The target was a DUF4258 domain-containing protein from Archaea.

Target sequence: MWIEILLKKINRKNITITFSPHVFDRKEYWNLDLDKIEETIKLGKIFEKKCERPNKICFQRYFGKENITYIVITRFHKEFIEVKTTWPKKGR

Starting nanobody, numbered sequentially: QVQLQESGGGLVQPGGSLRLSCAASGDLSNVYRVGWYRQAPGHQRELVAVKYNSGRAVYTESVKGRFTISRDNARKMVYLQMNSLKPEDTAVYYCNARLLEPYPGGFVLVDYWGQGTQVTVSS

All structures and binding effects here were predicted, so experiments might tell a different story.

## Variant 1: Tyr32Phe

We begin in the binder's CDR1 with Tyr32Phe. The tyrosine had rested against target Leu34 and hydrogen-bonded to its backbone. I'd call this a heavy loser for predicted binding. Phenylalanine still touched Leu34, but the hydrogen bond vanished, as did binder Leu100's contact with Leu34. The hydroxyl probably anchored this region.

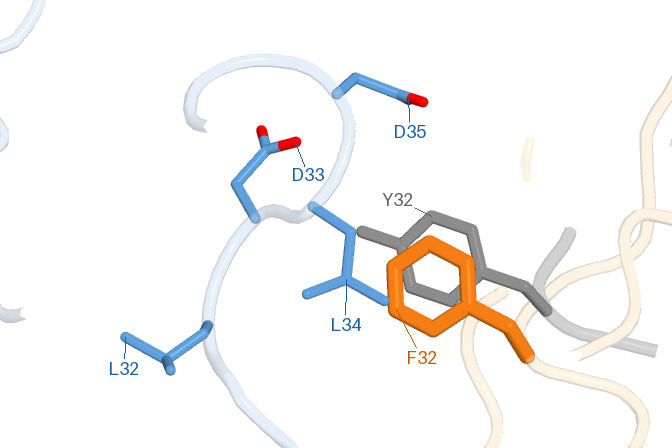
Tyr32Phe near target Leu32 through Asp35, with the old side chain gray, the new orange and the target blue. Dashes in these pictures mark polar contacts in a single prediction; only those that persist from model to model count as bonds in the text.

## Variant 2: Tyr52Leu and Tyr103Asp

Tyr52Leu replaced a CDR2 residue that hydrogen-bonded to target Asp35, while Tyr103Asp replaced a CDR3 ring lying across target Thr16, Thr18 and Phe80. This variant was predicted to associate far less readily than the starting design. It could not be placed reliably on the target, and either mutation might have been responsible.

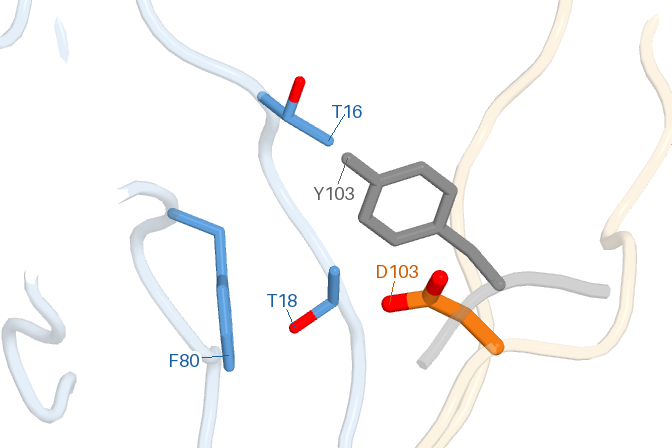
Tyr103Asp beside target Thr16, Thr18 and Phe80.

## Variant 3: Leu100Ile and Pro104Val

Next came Leu100Ile and Pro104Val, both in CDR3. The leucine had nestled against target Phe24 and Leu34; the proline only grazed Thr18 and Phe80. Modelled engagement was comparable, so the working design stayed. Isoleucine kept only Phe24, and valine made no lasting contact. A similarly sized hydrophobic residue at 100 seemed tolerable, at least in this pairing.

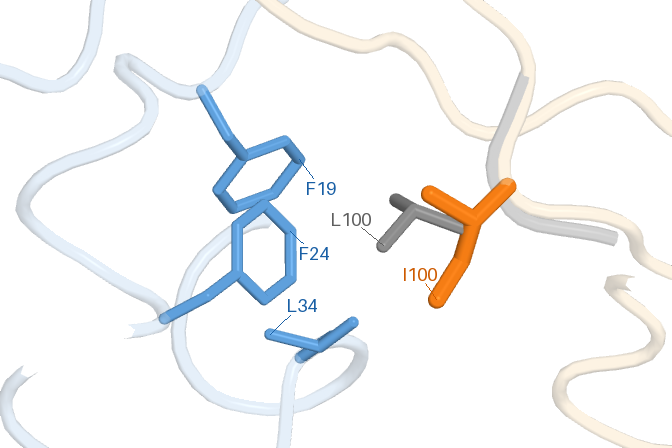
Leu100Ile with target Phe19, Phe24 and Leu34.

## Variant 4: Arg56Asp and Tyr103Asn

Arg56Asp changed a CDR2 residue that brushed target Asp33, and Tyr103Asn removed the ring covering target Thr16, Thr18 and Phe80. Predicted affinity was diminished. The new aspartate made no stable contact, and asparagine merely skimmed the threonines. Lost packing and a negative charge near Asp33 were both plausible causes.

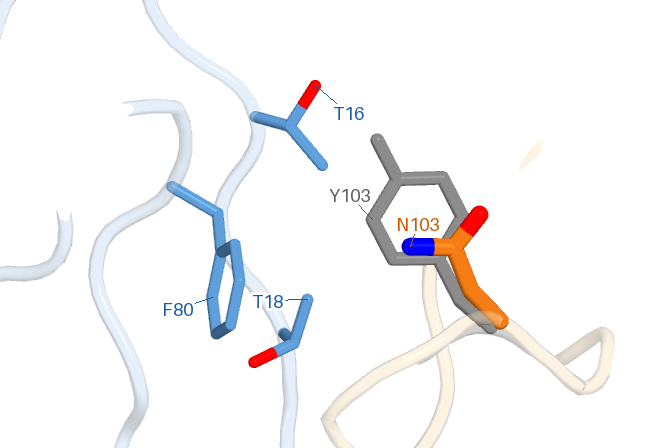
Tyr103Asn near target Thr16, Thr18 and Phe80.

## Variant 5: Ser54Asn

Ser54Asn altered a CDR2 serine with no consistent target contact. Under this mutation, computed affinity went up, and the variant became the working design. Asparagine just reached target Trp30, a touch too light to explain the gain convincingly.

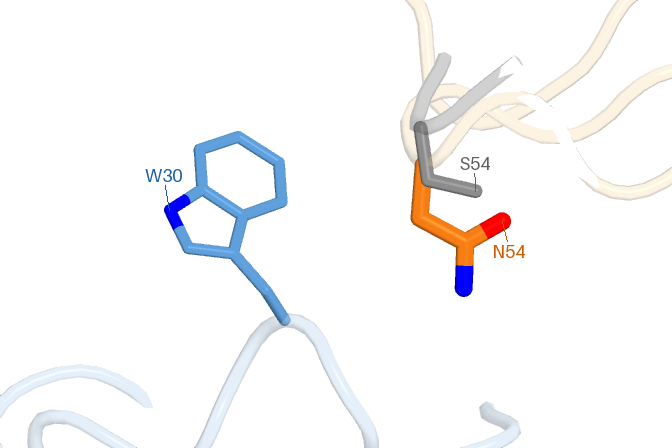
Ser54Asn beside target Trp30.

## Variant 6: Tyr32Leu and Asn53Val

Tyr32Leu replaced the tyrosine bonded to target Leu34's backbone, and Asn53Val replaced a CDR2 residue leaning on target Trp30. I'd call the pair a big loser in the predictions. No dependable binding arrangement emerged. Given the first variant, I suspected the missing tyrosine, though the mutations were not separated here.

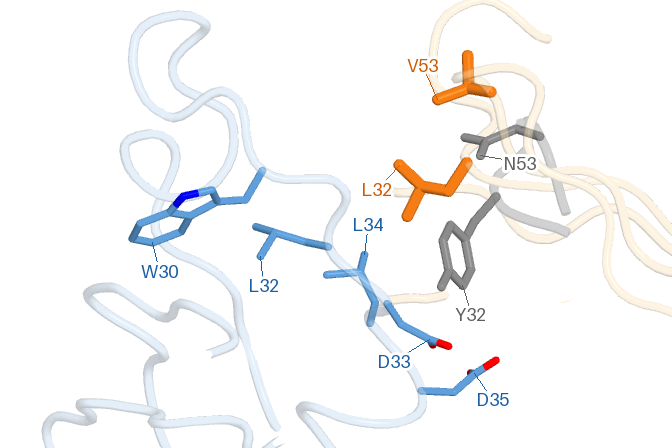
Tyr32Leu and Asn53Val with target Trp30 and Leu32 through Asp35.

## Variant 7: Tyr32Glu and Tyr103Gly

Tyr32Glu and Tyr103Gly removed the rings at target Leu34 and at the Thr16, Thr18 and Phe80 patch, respectively. Association was predicted to be much poorer than for the working design. Glutamate touched Leu34 without the hydrogen bond, and glycine held no contact. Binder Pro104 now met Thr18 and Phe80, with a backbone hydrogen bond to Thr18, but that apparently could not compensate.

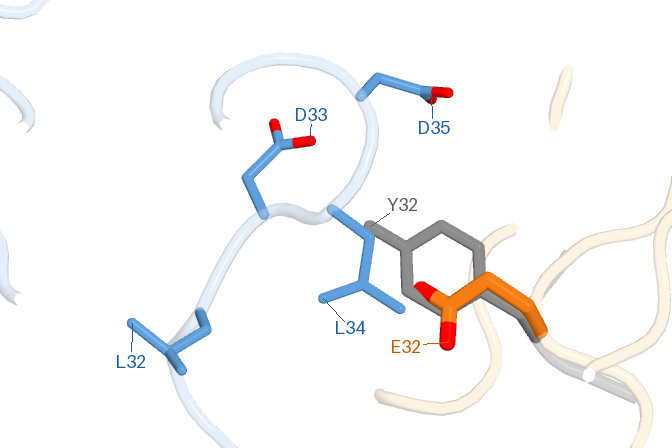
Tyr32Glu near target Leu32 through Asp35.

## Variant 8: Phe107Tyr

Phe107Tyr added a hydroxyl to a CDR3 residue that sat against target Pro21 and Phe24 and made a backbone-to-backbone hydrogen bond with Phe19. Predicted engagement was essentially unchanged, and phenylalanine stayed. Tyrosine preserved all those contacts, suggesting that the ring and main chain did the work.

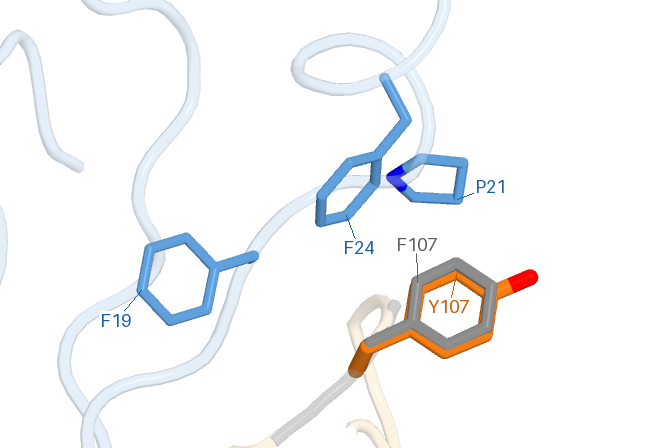
Phe107Tyr with target Phe19, Pro21 and Phe24.

## Variant 9: Asn53Ile

Asn53Ile changed only the residue resting on target Trp30. Modelled affinity was retained, and the mutation was not adopted. Isoleucine made no regular contact, so asparagine's packing looked dispensable. That strengthened my suspicion of Tyr32Leu in variant 6, although valine was never tested alone.

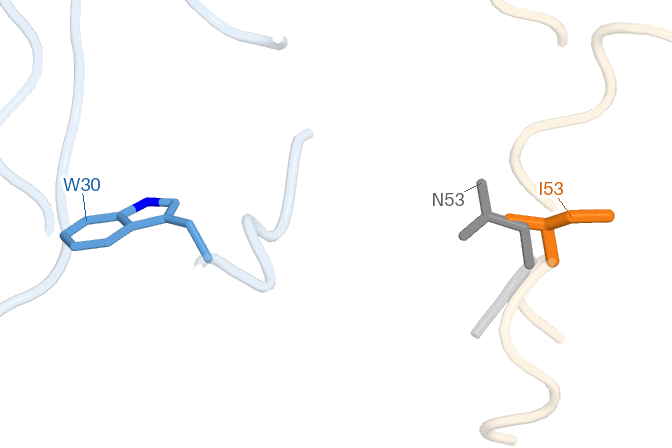
Asn53Ile next to target Trp30.

## Variant 10: Arg56Glu

Arg56Glu reversed the charge of a residue that, in the working design, formed a salt bridge with target Asp33. Predicted affinity went down. Glutamate found no lasting partner. Both acidic replacements at 56 had now appeared in poorer variants, consistent with an acidic target surface preferring a positive neighbor.

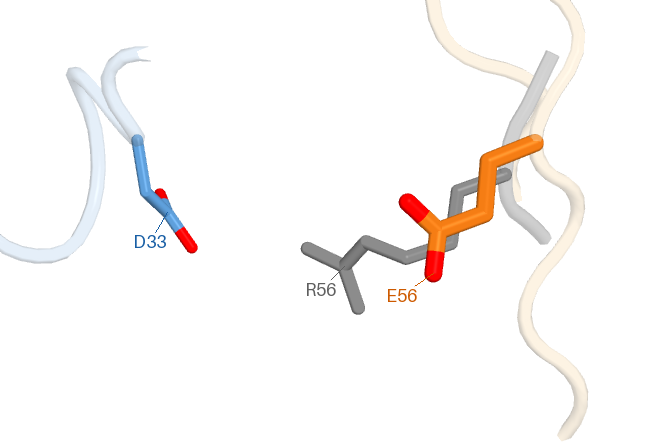
Arg56Glu near target Asp33.

## Variant 11: Leu109Pro

Leu109Pro changed a CDR3 leucine lying against target Phe19 and Leu34. For computed binding, I'd call it a major loser. Proline kept both contacts, and binder Pro104 even gained packing with target Phe80, so the contacts did not explain the result. Perhaps proline's constrained backbone, which lacks an amide hydrogen, strained the loop.

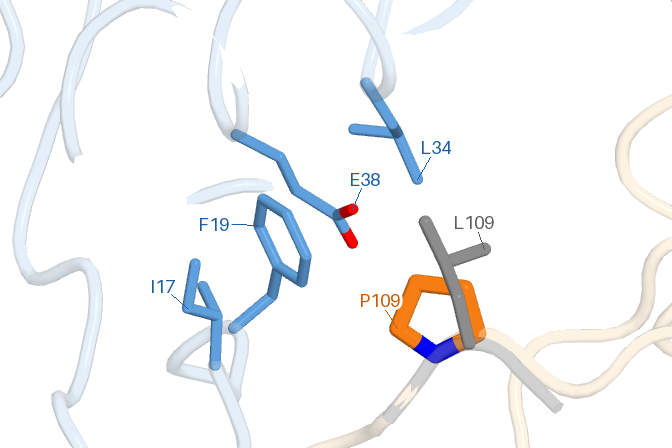
Leu109Pro with target Ile17, Phe19, Leu34 and Glu38.

## Variant 12: Pro104Arg and Gly106Asn

Pro104Arg and Gly106Asn changed two lightly engaged CDR3 residues: proline had grazed target Phe80, and glycine Phe19 and Pro21. This variant was predicted to associate more readily and became the working design.

Arginine formed a salt bridge with target Glu79. Asparagine hydrogen-bonded to Thr18 and Glu82 and fitted against both, as well as Phe19. A positive charge suits an acidic loop, and an amide suits polar strand residues, so either or both could have helped.

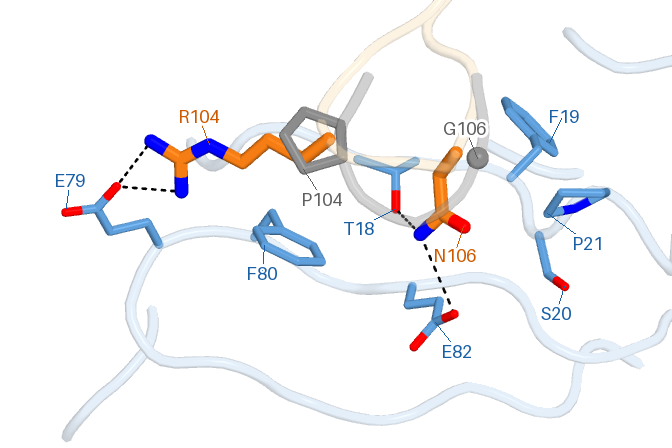
Pro104Arg and Gly106Asn with target Thr18 through Pro21, Glu79, Phe80 and Glu82.

## Variant 13: Leu99Ile

Leu99Ile altered a CDR3 residue with no persistent target contact. Computed engagement was comparable, and leucine stayed. Isoleucine made no lasting contact either. Target Glu38 gained a salt bridge with binder Arg98 and lost its packing with binder Leu109, apparently to little net effect.

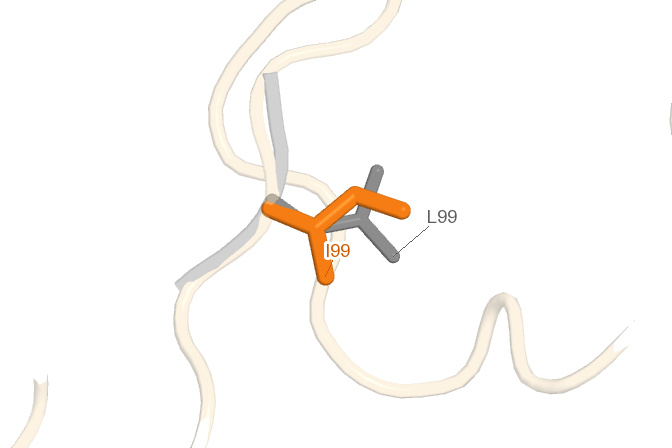
Leu99Ile, with no target residue close enough to draw.

## Variant 14: Arg98Gln

Arg98Gln replaced a CDR3 arginine that formed a salt bridge with target Asp35. Predicted affinity improved, and the mutation was carried forward.

Glutamine hydrogen-bonded to Asp35, and its surroundings rearranged. Binder Tyr32 reached target Phe24 and moved its hydrogen bond from the backbone of Leu34 to that of target Leu32. Binder Arg33 gained a salt bridge with target Asp33, while binder Leu109 lost Phe19 and Glu38. My inference was that the shorter, neutral side chain let CDR1 settle more favorably.

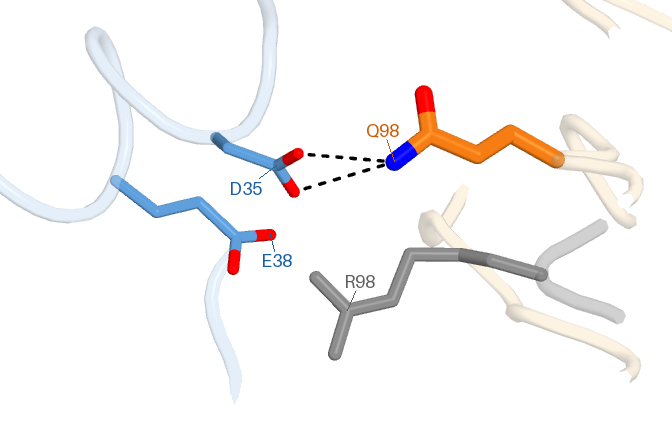
Arg98Gln near target Asp35 and Glu38.

## Variant 15: Gly105Thr

Gly105Thr added a side chain where CDR3 just brushed target Pro21. Modelled affinity held steady, and glycine stayed. Threonine touched Pro21 equally lightly, while binder Asn106 lost contact with target Ser20. The added bulk seemed to offer nothing useful.

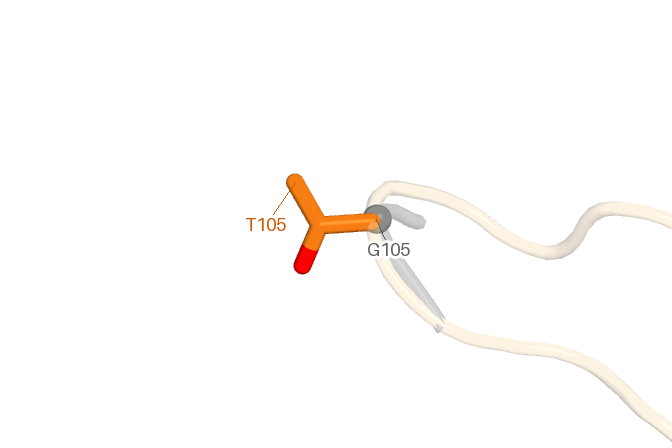
Gly105Thr, with no target residue within drawing range.

## Variant 16: Tyr32Phe

Tyr32Phe returned in a changed setting, where tyrosine contacted target Phe24, Leu32 and Leu34 and hydrogen-bonded to Leu32's backbone. I'd call it a loser for predicted binding. Phenylalanine touched target Phe24, Tyr29, Trp30 and Leu34, but could not make the hydrogen bond. In both settings, packing appeared to be no substitute for the hydroxyl.

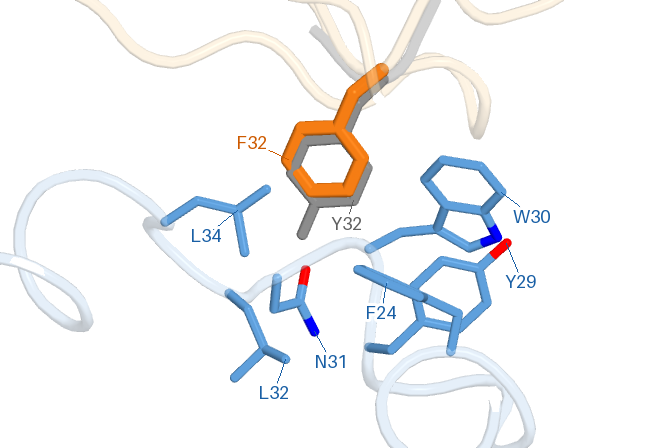
Tyr32Phe among target Phe24, Tyr29 through Leu32, and Leu34.

## Variant 17: Leu100Phe

Leu100Phe enlarged the residue tucked against target Phe24 and Leu34. The variant was predicted to associate far less readily than the working design. Phenylalanine kept both contacts, but binder Tyr32 lost target Phe24, binder Arg33 lost target Asp33, and binder Tyr52 lost target Asn31. Since isoleucine had been tolerated, the larger ring probably crowded its neighbors out of position.

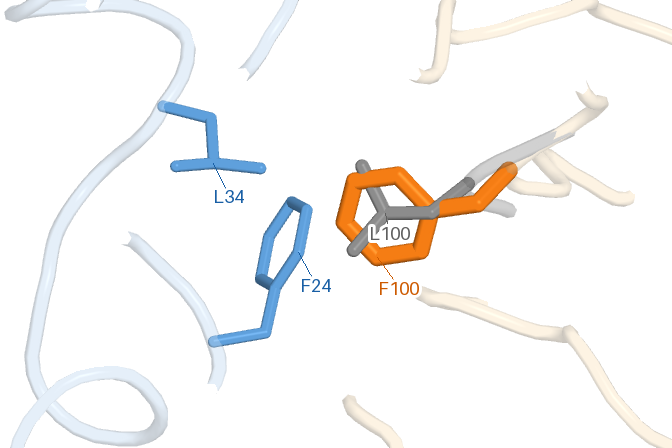
Leu100Phe beside target Phe24 and Leu34.

## What this target wanted

The best design was variant 14, carrying Ser54Asn, Arg98Gln, Pro104Arg and Gly106Asn. It was predicted to bind far better than the starting nanobody, with a confidently modelled interface.

Final sequence: QVQLQESGGGLVQPGGSLRLSCAASGDLSNVYRVGWYRQAPGHQRELVAVKYNNGRAVYTESVKGRFTISRDNARKMVYLQMNSLKPEDTAVYYCNAQLLEPYRGNFVLVDYWGQGTQVTVSS

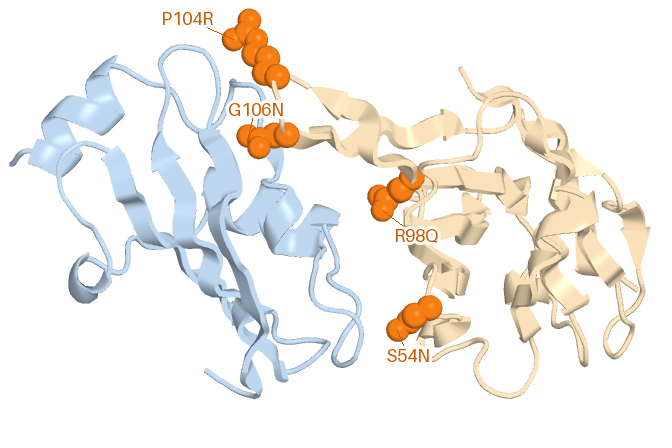
The final complex, with the target pale blue, the binder pale orange and the mutated side chains as orange spheres.

Around the target's helical Pro21, Phe24 and Leu34, the predictions favored well-fitted hydrophobic residues. For the binder, that meant leucine or possibly isoleucine at 100, phenylalanine or tyrosine at 107, and leucine at 109. Position 32 needed tyrosine, apparently to combine packing with a hydrogen bond to the target backbone.

Along the target's strands and adjoining loops, they favored binder Tyr103 over Thr16, Thr18 and Phe80, although it was never changed alone. Binder 107 held the backbone bond to Phe19, and the jointly introduced Arg104 and Asn106 addressed target Glu79, Thr18 and Glu82.

Near target Asp33 and Asp35, they favored arginine at binder 56 but neutral glutamine at 98, so a salt bridge was not automatically best. Binder Arg33, never mutated, paired with both aspartates. Binder Tyr52 and the favored Asn54 lay against the loop at target Asn31.

The predictions argued against losing the hydroxyl at binder 32, placing an acid at 56, enlarging 100 to phenylalanine, or putting proline at 109.